# Recognition of a universal stress protein by a nanobody

The target was a universal stress protein from Alphaproteobacteria.

Target sequence: MLKNIMCPIDGSDCSFRALQHAAQLAKHLNAQLTVLIVVEFVVGRKDTLVNWDKQTIQSMQDQANQIATAAGVLETNIIVEKSRDVSFTIVDCAIEKDMDLIVMGASGKGGFKSFMLGSISNDVVRKSACPVTIVH

Starting nanobody, numbered sequentially along the chain: QVQLAETGGGLVQPGGARTLSCAASESINSFKMIGWYRQAPGKPRELVAEINVRGMERYGDSLKGRFTISRDNAANTVNLQMNNLAPEDTALYYCNAESADEDGIYEYWGQGTQVTVSS

Predicted complex (target, then binder):
Amino acid sequence: MLKNIMCPIDGSDCSFRALQHAAQLAKHLNAQLTVLIVVEFVVGRKDTLVNWDKQTIQSMQDQANQIATAAGVLETNIIVEKSRDVSFTIVDCAIEKDMDLIVMGASGKGGFKSFMLGSISNDVVRKSACPVTIVH
Amino acid sequence: QVQLAETGGGLVQPGGARTLSCAASESINSFKMIGWYRQAPGKPRELVAEINVRGMERYGDSLKGRFTISRDNAANTVNLQMNNLAPEDTALYYCNAESADEDGIYEYWGQGTQVTVSS
Repeated sequence: MLKNIMCPIDGSDCSFRALQHAAQLAKHLNAQLTVLIVVEFVVGRKDTLVNWDKQTIQSMQDQANQIATAAGVLETNIIVEKSRDVSFTIVDCAIEKDMDLIVMGASGKGGFKSFMLGSISNDVVRKSACPVTIVH
Repeated sequence: QVQLAETGGGLVQPGGARTLSCAASESINSFKMIGWYRQAPGKPRELVAEINVRGMERYGDSLKGRFTISRDNAANTVNLQMNNLAPEDTALYYCNAESADEDGIYEYWGQGTQVTVSS
């Protein structure tokens, strides 16, 4: 019985398609939806963001809320985490929040052609303690 | 200011074992992440092992399962058990910790302890 669904996003089209899928599942199953944004930093360089600024993070939050609302999800939890390792943080967050399912895109902003998983999604699939759904 | 102190370094024969210990001036359970990095001469610093507040462990790719990280809450230390040591494991080993509060993420380094594996 799936009650808690987590969807990590990075702002790519693939990640938003994954969120759309996760929101539809959450609505259909009456499950809680959690969106996870992970901001990567390099060890030894405090307060240095690798890939996003505050406006970009806010835009992702706004779009995530729009996607969830459009699917009929009434309440969506959005978490922003700073991390040294994105895949480790996704897996750790799913354990901490007692997630039943991770729904994520096959590729991120780097983009990969059809049959290939991105490095992050591949790591999450290998390391996850709960089921993972990959969305192309 | 958080202080980290490494002990347990020294000279080791090939195939030998050694345990490094990192003592912290604060509770080791107050860190989001704590663990070990190493740097051999002329090489970049690399992850050896680290452990988070929930006990999840992460290891560097080159270790082939020979190293194990653990917490010792009674001693307030984070320990690195190193087995089957080889000359390529010769390096300065640093304790590293990450903490976070409402203002940001903070990173702490020890001064390091030398492990030398004779060839």

All structures and outcomes described here were computed, not measured.

## 1. E98L and A100S

With E98L and A100S, the binder was expected to bind more tightly. In its CDR3 loop, E98 had formed a salt bridge with target R84. Leucine gave up that pairing but still lay against R84 and also reached target F41. Position 100 made no lasting contact either way, and binder E107 lost its packing against target V43. The added nonpolar contact may have outweighed these losses. Both edits were carried forward.

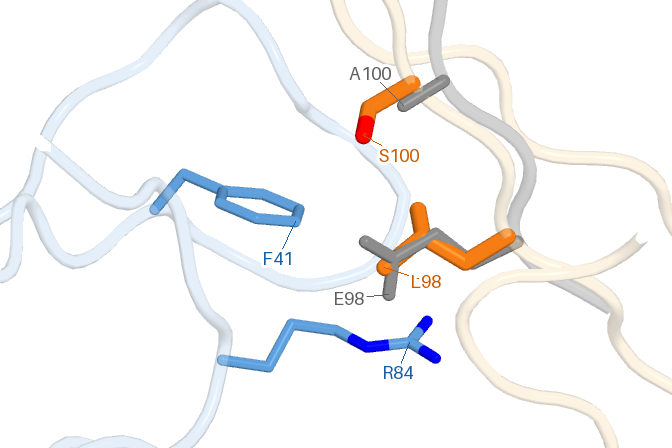
E98L and A100S near target F41 and R84, with old side chains in gray, new ones in orange and target residues in blue. Throughout, dashed lines are the polar contacts of just the one model drawn; the description keeps to bonds found in a majority of the models.

## 2. N52L and M56Y

All told, the N52L and M56Y variant was predicted to bind far more weakly than the best design so far, and it was dropped. In CDR2, N52 had hydrogen-bonded to target D92, while M56 had rested on F88, V91 and D92 of the same target helix. The variant could not be placed reliably, so its contacts were unknown. Leucine cannot supply that hydrogen bond, and tyrosine may have fitted less well than flexible methionine.

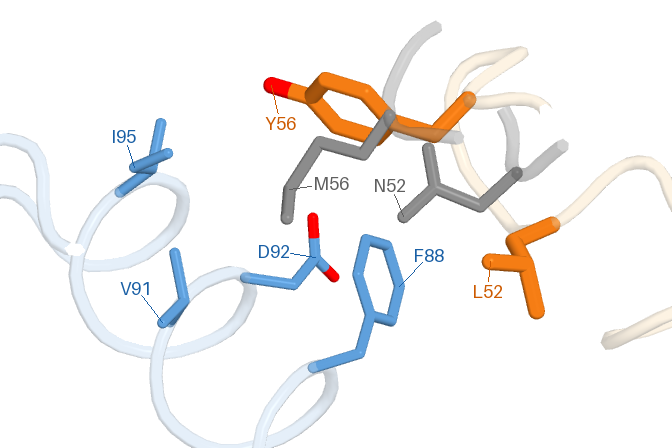
N52L and M56Y near target F88, V91, D92 and I95.

## 3. V53S and L98W

The binder next received V53S and L98W, and the predicted outcome was an improvement. Where leucine had met target F41 and R84, tryptophan also covered K82 and S83, suggesting that its broad ring filled this surface better. Binder position 53 had no persistent contact before or after.

Binder D101 gained a backbone hydrogen bond to target K82, while binder K32 lost its bond to the K82 backbone and binder R54 its salt bridge to target E96. The variant became the best design so far.

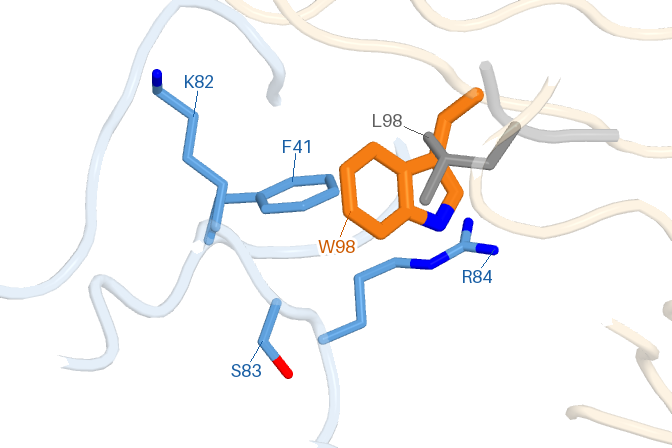
L98W beside target F41, K82, S83 and R84.

## 4. N52D and S100T

The modelled interaction of the N52D and S100T variant lost much strength against the best design so far. Aspartate replaced the hydrogen bond to target D92 with a negative charge close to that carboxylate, and binder M56 came away from target F88. Repulsion probably outweighed any benefit from binder T100, which sat more fully against target K82 than serine had. Neither edit was kept.

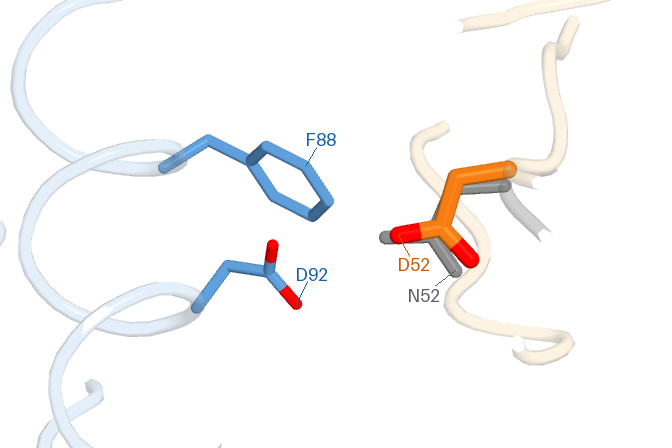
N52D beside target F88 and D92.

## 5. W98R and E107S

W98R and E107S, both in the binder's CDR3, greatly weakened predicted binding and were discarded. They removed the ring spanning target F41 and K82 through R84, along with the glutamate that had paired with R84 and hydrogen-bonded to the backbone of target G44. No dependable arrangement of the complex emerged. Adding a positive charge and removing a negative one plausibly suited this basic patch poorly.

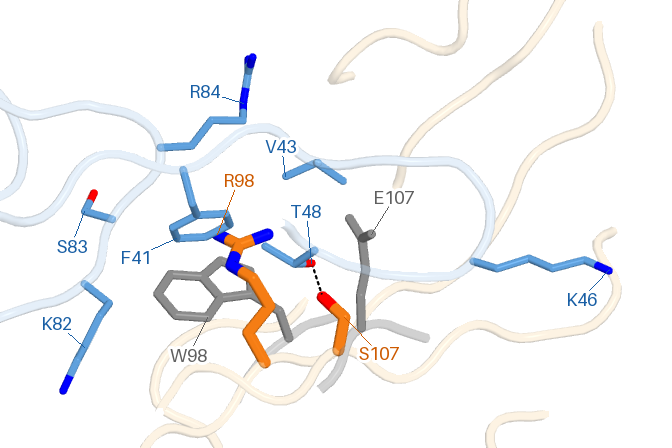
W98R and E107S among target residues including F41, V43, K82 and R84.

## 6. S100A and G104A

The prediction for S100A and G104A was probably no real difference in affinity. Binder position 100 only grazed target K82 as either serine or alanine, and position 104 lost its faint contact with that lysine. A new salt bridge between binder D103 and target K54 brought no evident net benefit. These CDR3 positions seemed to tolerate small side chains, and the best design so far stood.

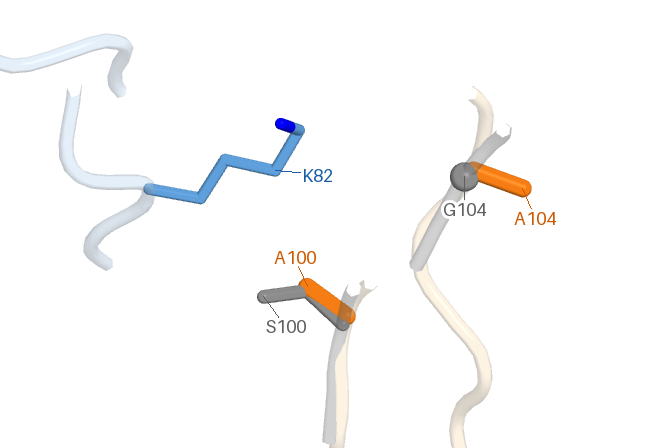
S100A and G104A near target K82.

## 7. M56V and R58E

With M56V and R58E, the binder was expected to bind far less tightly. Binder R58, in CDR2, had formed a salt bridge with target D85; glutamate still met target F88 but set a like charge beside D85. The shorter valine at 56 also kept F88 while losing target D92 and I95. Repulsion and reduced coverage could both have contributed, despite new packing of binder Y37 against target R84. The edits were dropped.

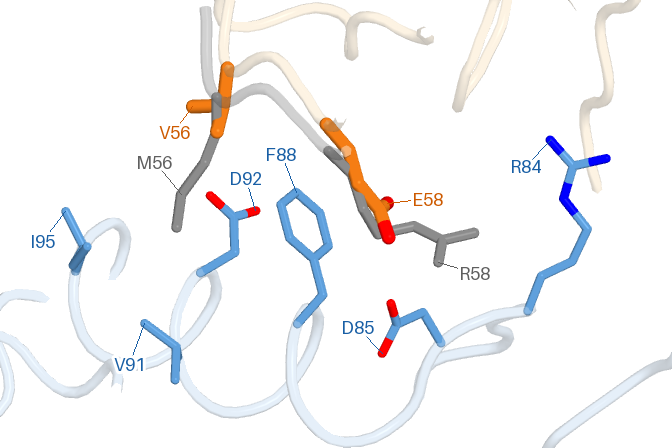
M56V and R58E with target residues including D85, F88, D92 and I95.

## 8. N52R and R54K

Overall, the N52R and R54K variant was computed to bind much more weakly and was set aside. Arginine at 52 exchanged a hydrogen bond to target D92 for salt bridges with target E81, D92 and E96. Lysine at binder position 54, however, lost the D92 salt bridge and scarcely reached E96. The new pairings made the size of the decline hard to explain from contacts alone, although R54 may have offered a geometry they could not replace.

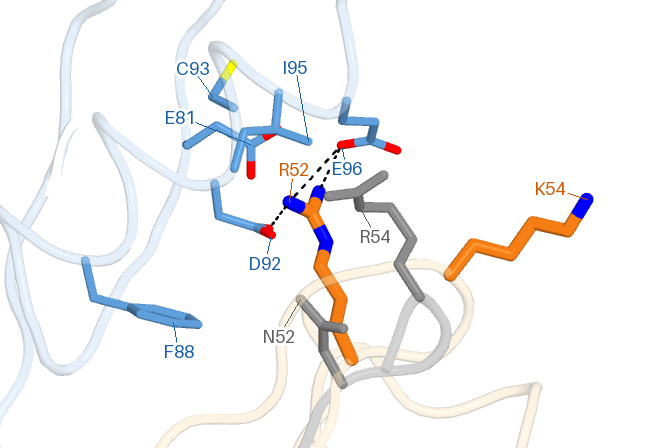
N52R and R54K with target residues including E81, D92 and E96.

## 9. R58Y and S100Y

The edits R58Y and S100Y were made, and the predicted result was a steep decline. Tyrosine at 58 stayed against target D85 and F88 but could not form the salt bridge. Tyrosine at 100 lay against target E81 and K82, hydrogen-bonding to E81 and the K82 backbone, and binder Y37 gained packing with target R84. These additions apparently did not make up for the lost charge pair, and neither edit was retained.

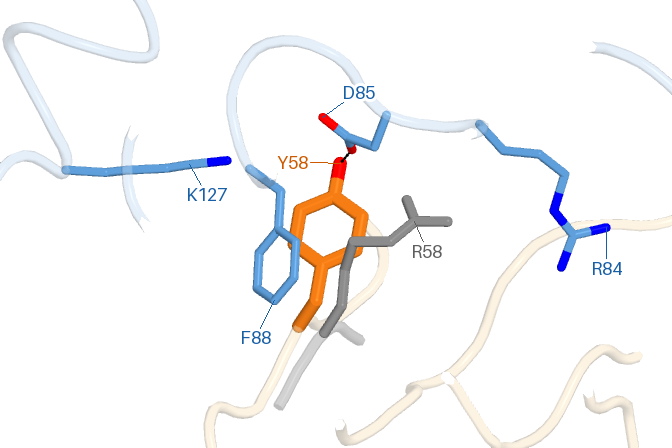
R58Y near target R84, D85, F88 and K127.

## 10. R54P and E57K

The computed interaction of the R54P and E57K variant fell far below that of the best design so far, which stayed in place. Proline still touched target E96 but lost arginine's salt bridge with target D92, and it may also have constrained the CDR2 backbone. Binder position 57 merely brushed target F88 with either charge, making the edit at 54 the likelier cause.

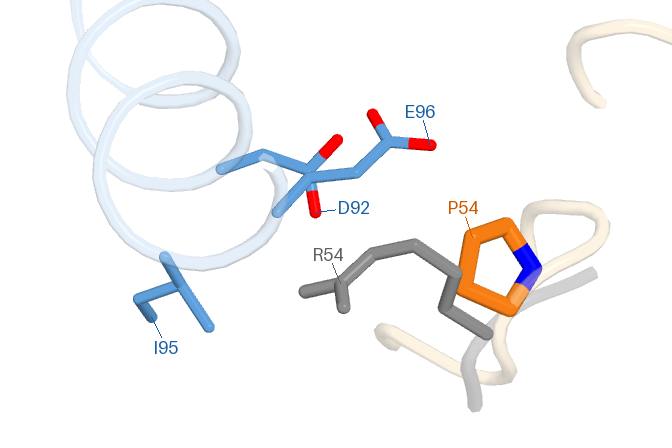
R54P near target D92, I95 and E96.

## 11. E57I and N96W

E57I in CDR2 and N96W in CDR3 weakened predicted binding and were not kept. Binder position 57 remained marginal. Tryptophan at 96 replaced a hydrogen bond to target R84 with packing against target V43 and R84. Binder E107 likewise gained contact with V43 but lost its R84 salt bridge. Depriving this arginine of polar partners seemed costly, even though binder R54 regained its salt bridge with target E96.

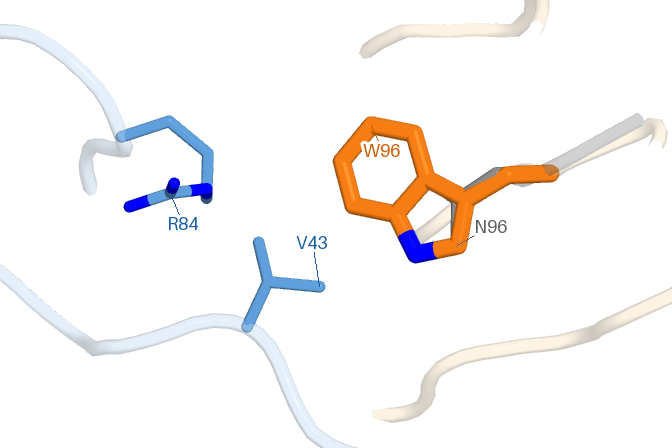
N96W beside target V43 and R84.

## 12. S53V and S99T

For S53V and S99T, the prediction pointed to a gain in affinity. Neither binder position held a stable contact with the target before or after. Nearby, however, binder R54 added a salt bridge with target E96, and binder S100 settled against target K82. The β-branched side chains may have acted indirectly by shaping CDR2 and CDR3, but their contributions could not be separated. This variant, with the original V53 restored, became the best design so far.

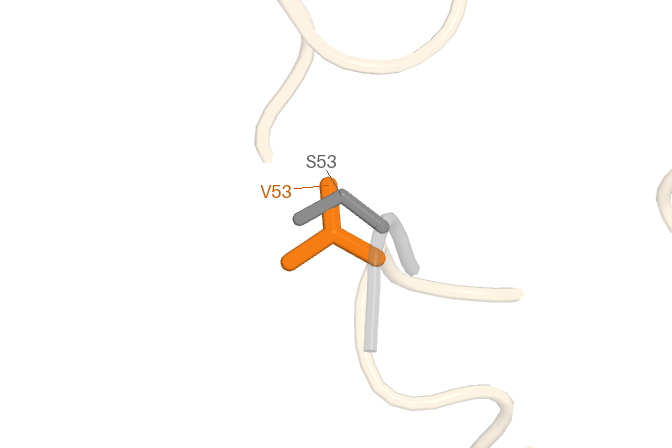
S53V, with no target residue near enough to be shown.

## 13. N52L and W98M

With N52L and W98M, the binder was expected to hold the target far less tightly, and both edits were discarded. They removed the amide that had bonded to target D92 and the ring that had covered target F41 and K82 through R84. The modelled placement was too uncertain to reveal new contacts. Variant 2 had also contained N52L and behaved similarly, which cast suspicion on that edit without clearing W98M.

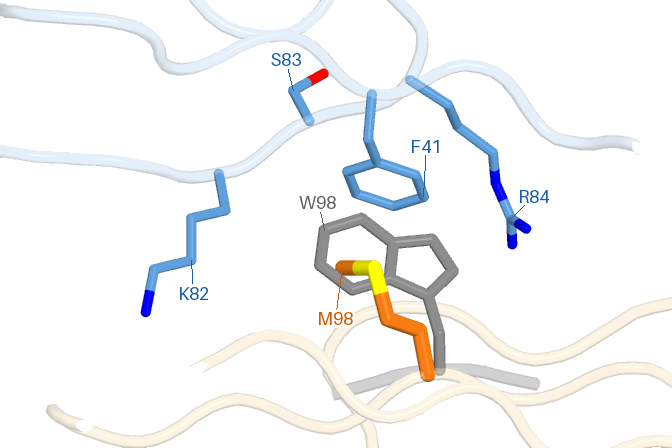
W98M near target F41, K82, S83 and R84.

## 14. R54T and D101F

Taken together, R54T and D101F gave a variant predicted to bind much more weakly. Threonine lost the salt bridges to target D92 and E96, retaining only a glancing contact with D92. Phenylalanine at 101 found no regular partner, and the backbone hydrogen bond to target K82 disappeared. A salt bridge from binder D103 to target K54 apparently could not offset these losses. Neither edit was carried forward.

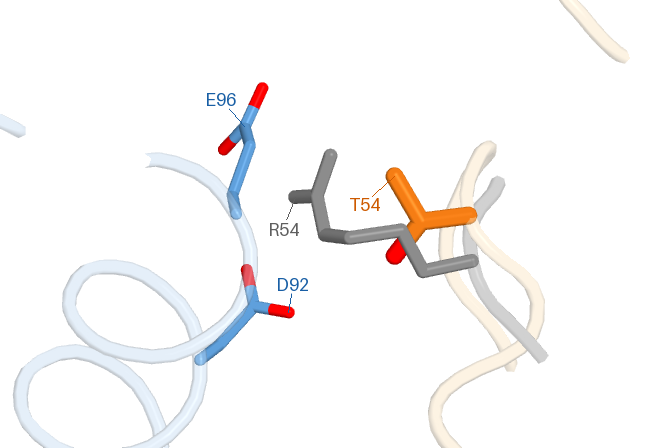
R54T near target D92 and E96.

## 15. E57S and R58Y

When E57S and R58Y were introduced, the computed outcome was a large decline. Binder position 57 still only skimmed target F88. Tyrosine at 58 lay against target R84, D85 and F88 and hydrogen-bonded to D85, while binder M56 reached target V91 and binder E107 bonded to the target G44 backbone. As in variant 9, the result suggested that a neutral ring was a poor substitute for arginine's charge. The variant was set aside.

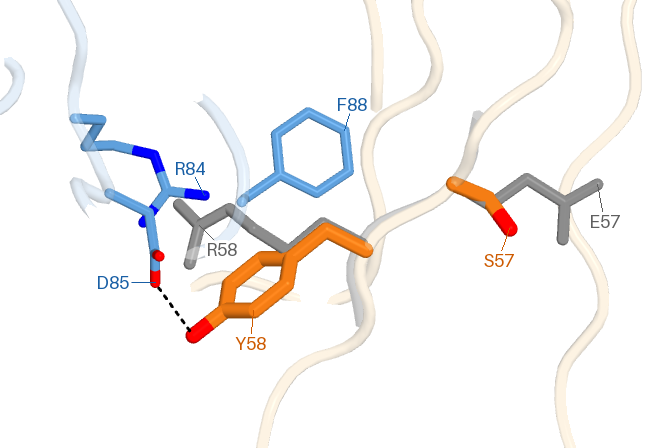
E57S and R58Y near target R84, D85 and F88.

## 16. R54N and N96R

The predicted interaction of the R54N and N96R variant was far weaker than that of the best design so far. The edits removed the positive charge paired with target D92 and E96, and put arginine where binder N96 had hydrogen-bonded to target R84. Lost attraction and new repulsion were plausible causes, though there was no trustworthy model of the complex to show them. Both edits were dropped.

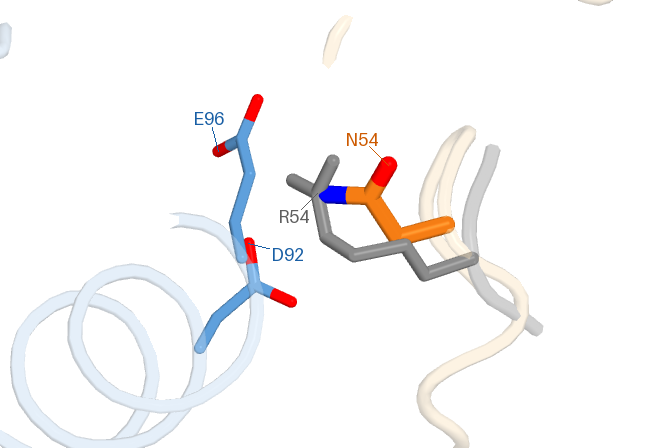
R54N near target D92 and E96.

## 17. M33A and I105V

M33A in CDR1 and I105V in CDR3 reduced the modelled binding strength and were not retained. Alanine no longer reached target F88, whereas valine preserved isoleucine's contacts with target F41 and K82. Binder W98 also lost contact with target S83, and binder R58 came close to the like charge of target R84. Shortening the nonpolar side chains may have loosened the surrounding fit.

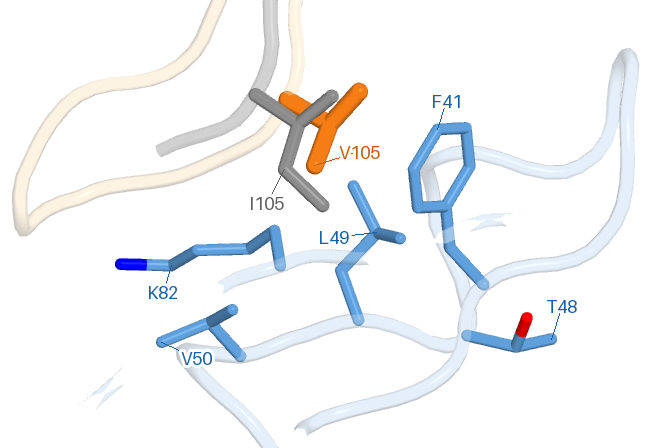
I105V with target F41, T48, L49, V50 and K82.

## 18. R58T and N96D

The prediction for R58T and N96D was a large loss in affinity. Threonine kept contact with target F88 but lost target D85 altogether. Aspartate at 96 turned a hydrogen bond with target R84 into a salt bridge, while binder Y37 lost its own hydrogen bond to R84 and binder N52 gained contact with F88. The new charge pair seemingly could not compensate for the one removed, and the edits were discarded.

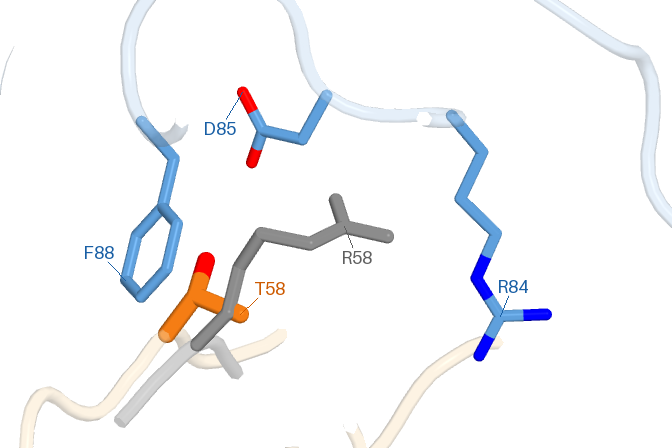
R58T near target R84, D85 and F88.

## The final design and the target's preferences

Variant 12 was the best overall. It differed from the start by E98W, S99T and A100S, and was predicted to bind far more strongly, with a confidently modelled interface.

Final sequence: QVQLAETGGGLVQPGGARTLSCAASESINSFKMIGWYRQAPGKPRELVAEINVRGMERYGDSLKGRFTISRDNAANTVNLQMNNLAPEDTALYYCNAWTSDEDGIYEYWGQGTQVTVSS

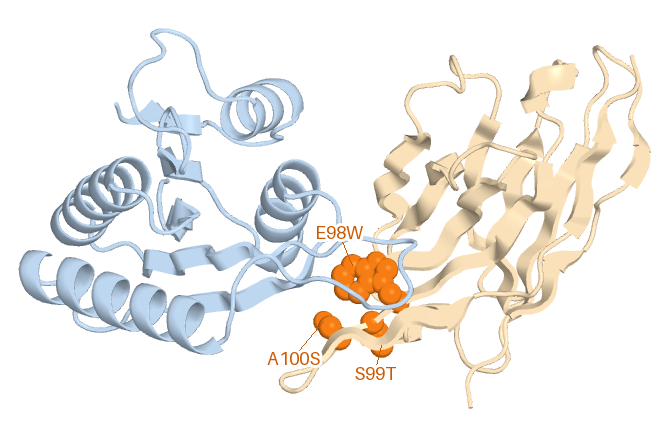
The final complex, with the target in pale blue, the binder in pale orange and side chains that differ from the start as orange spheres.

Along the target's acidic surface, the predictions favored a neutral hydrogen-bond donor flanked by arginines: binder N52 facing target D92, R54 pairing with D92 and E96, and R58 pairing with D85. Every variant that replaced one of these fared far worse, although each carried a second edit. Long, flexible nonpolar side chains at binder 33 and 56 appeared to suit target F88.

Over target F41 and K82 through R84, the predictions favored a broad aromatic side chain at binder 98, accompanied by I105. Target R84 also had polar partners in binder Y37, E50, N96 and E107. Binder K32 paired with target E81, and framework residues Y37 and W109 covered target V43. Small side chains were tolerated at binder 100 and 104.

The predictions argued against acids beside target D85 or D92, added positive charge near target R84, shortened side chains around target F88, and trading the polar contacts of binder 52, 54, 58 or 96 for extra contacts elsewhere.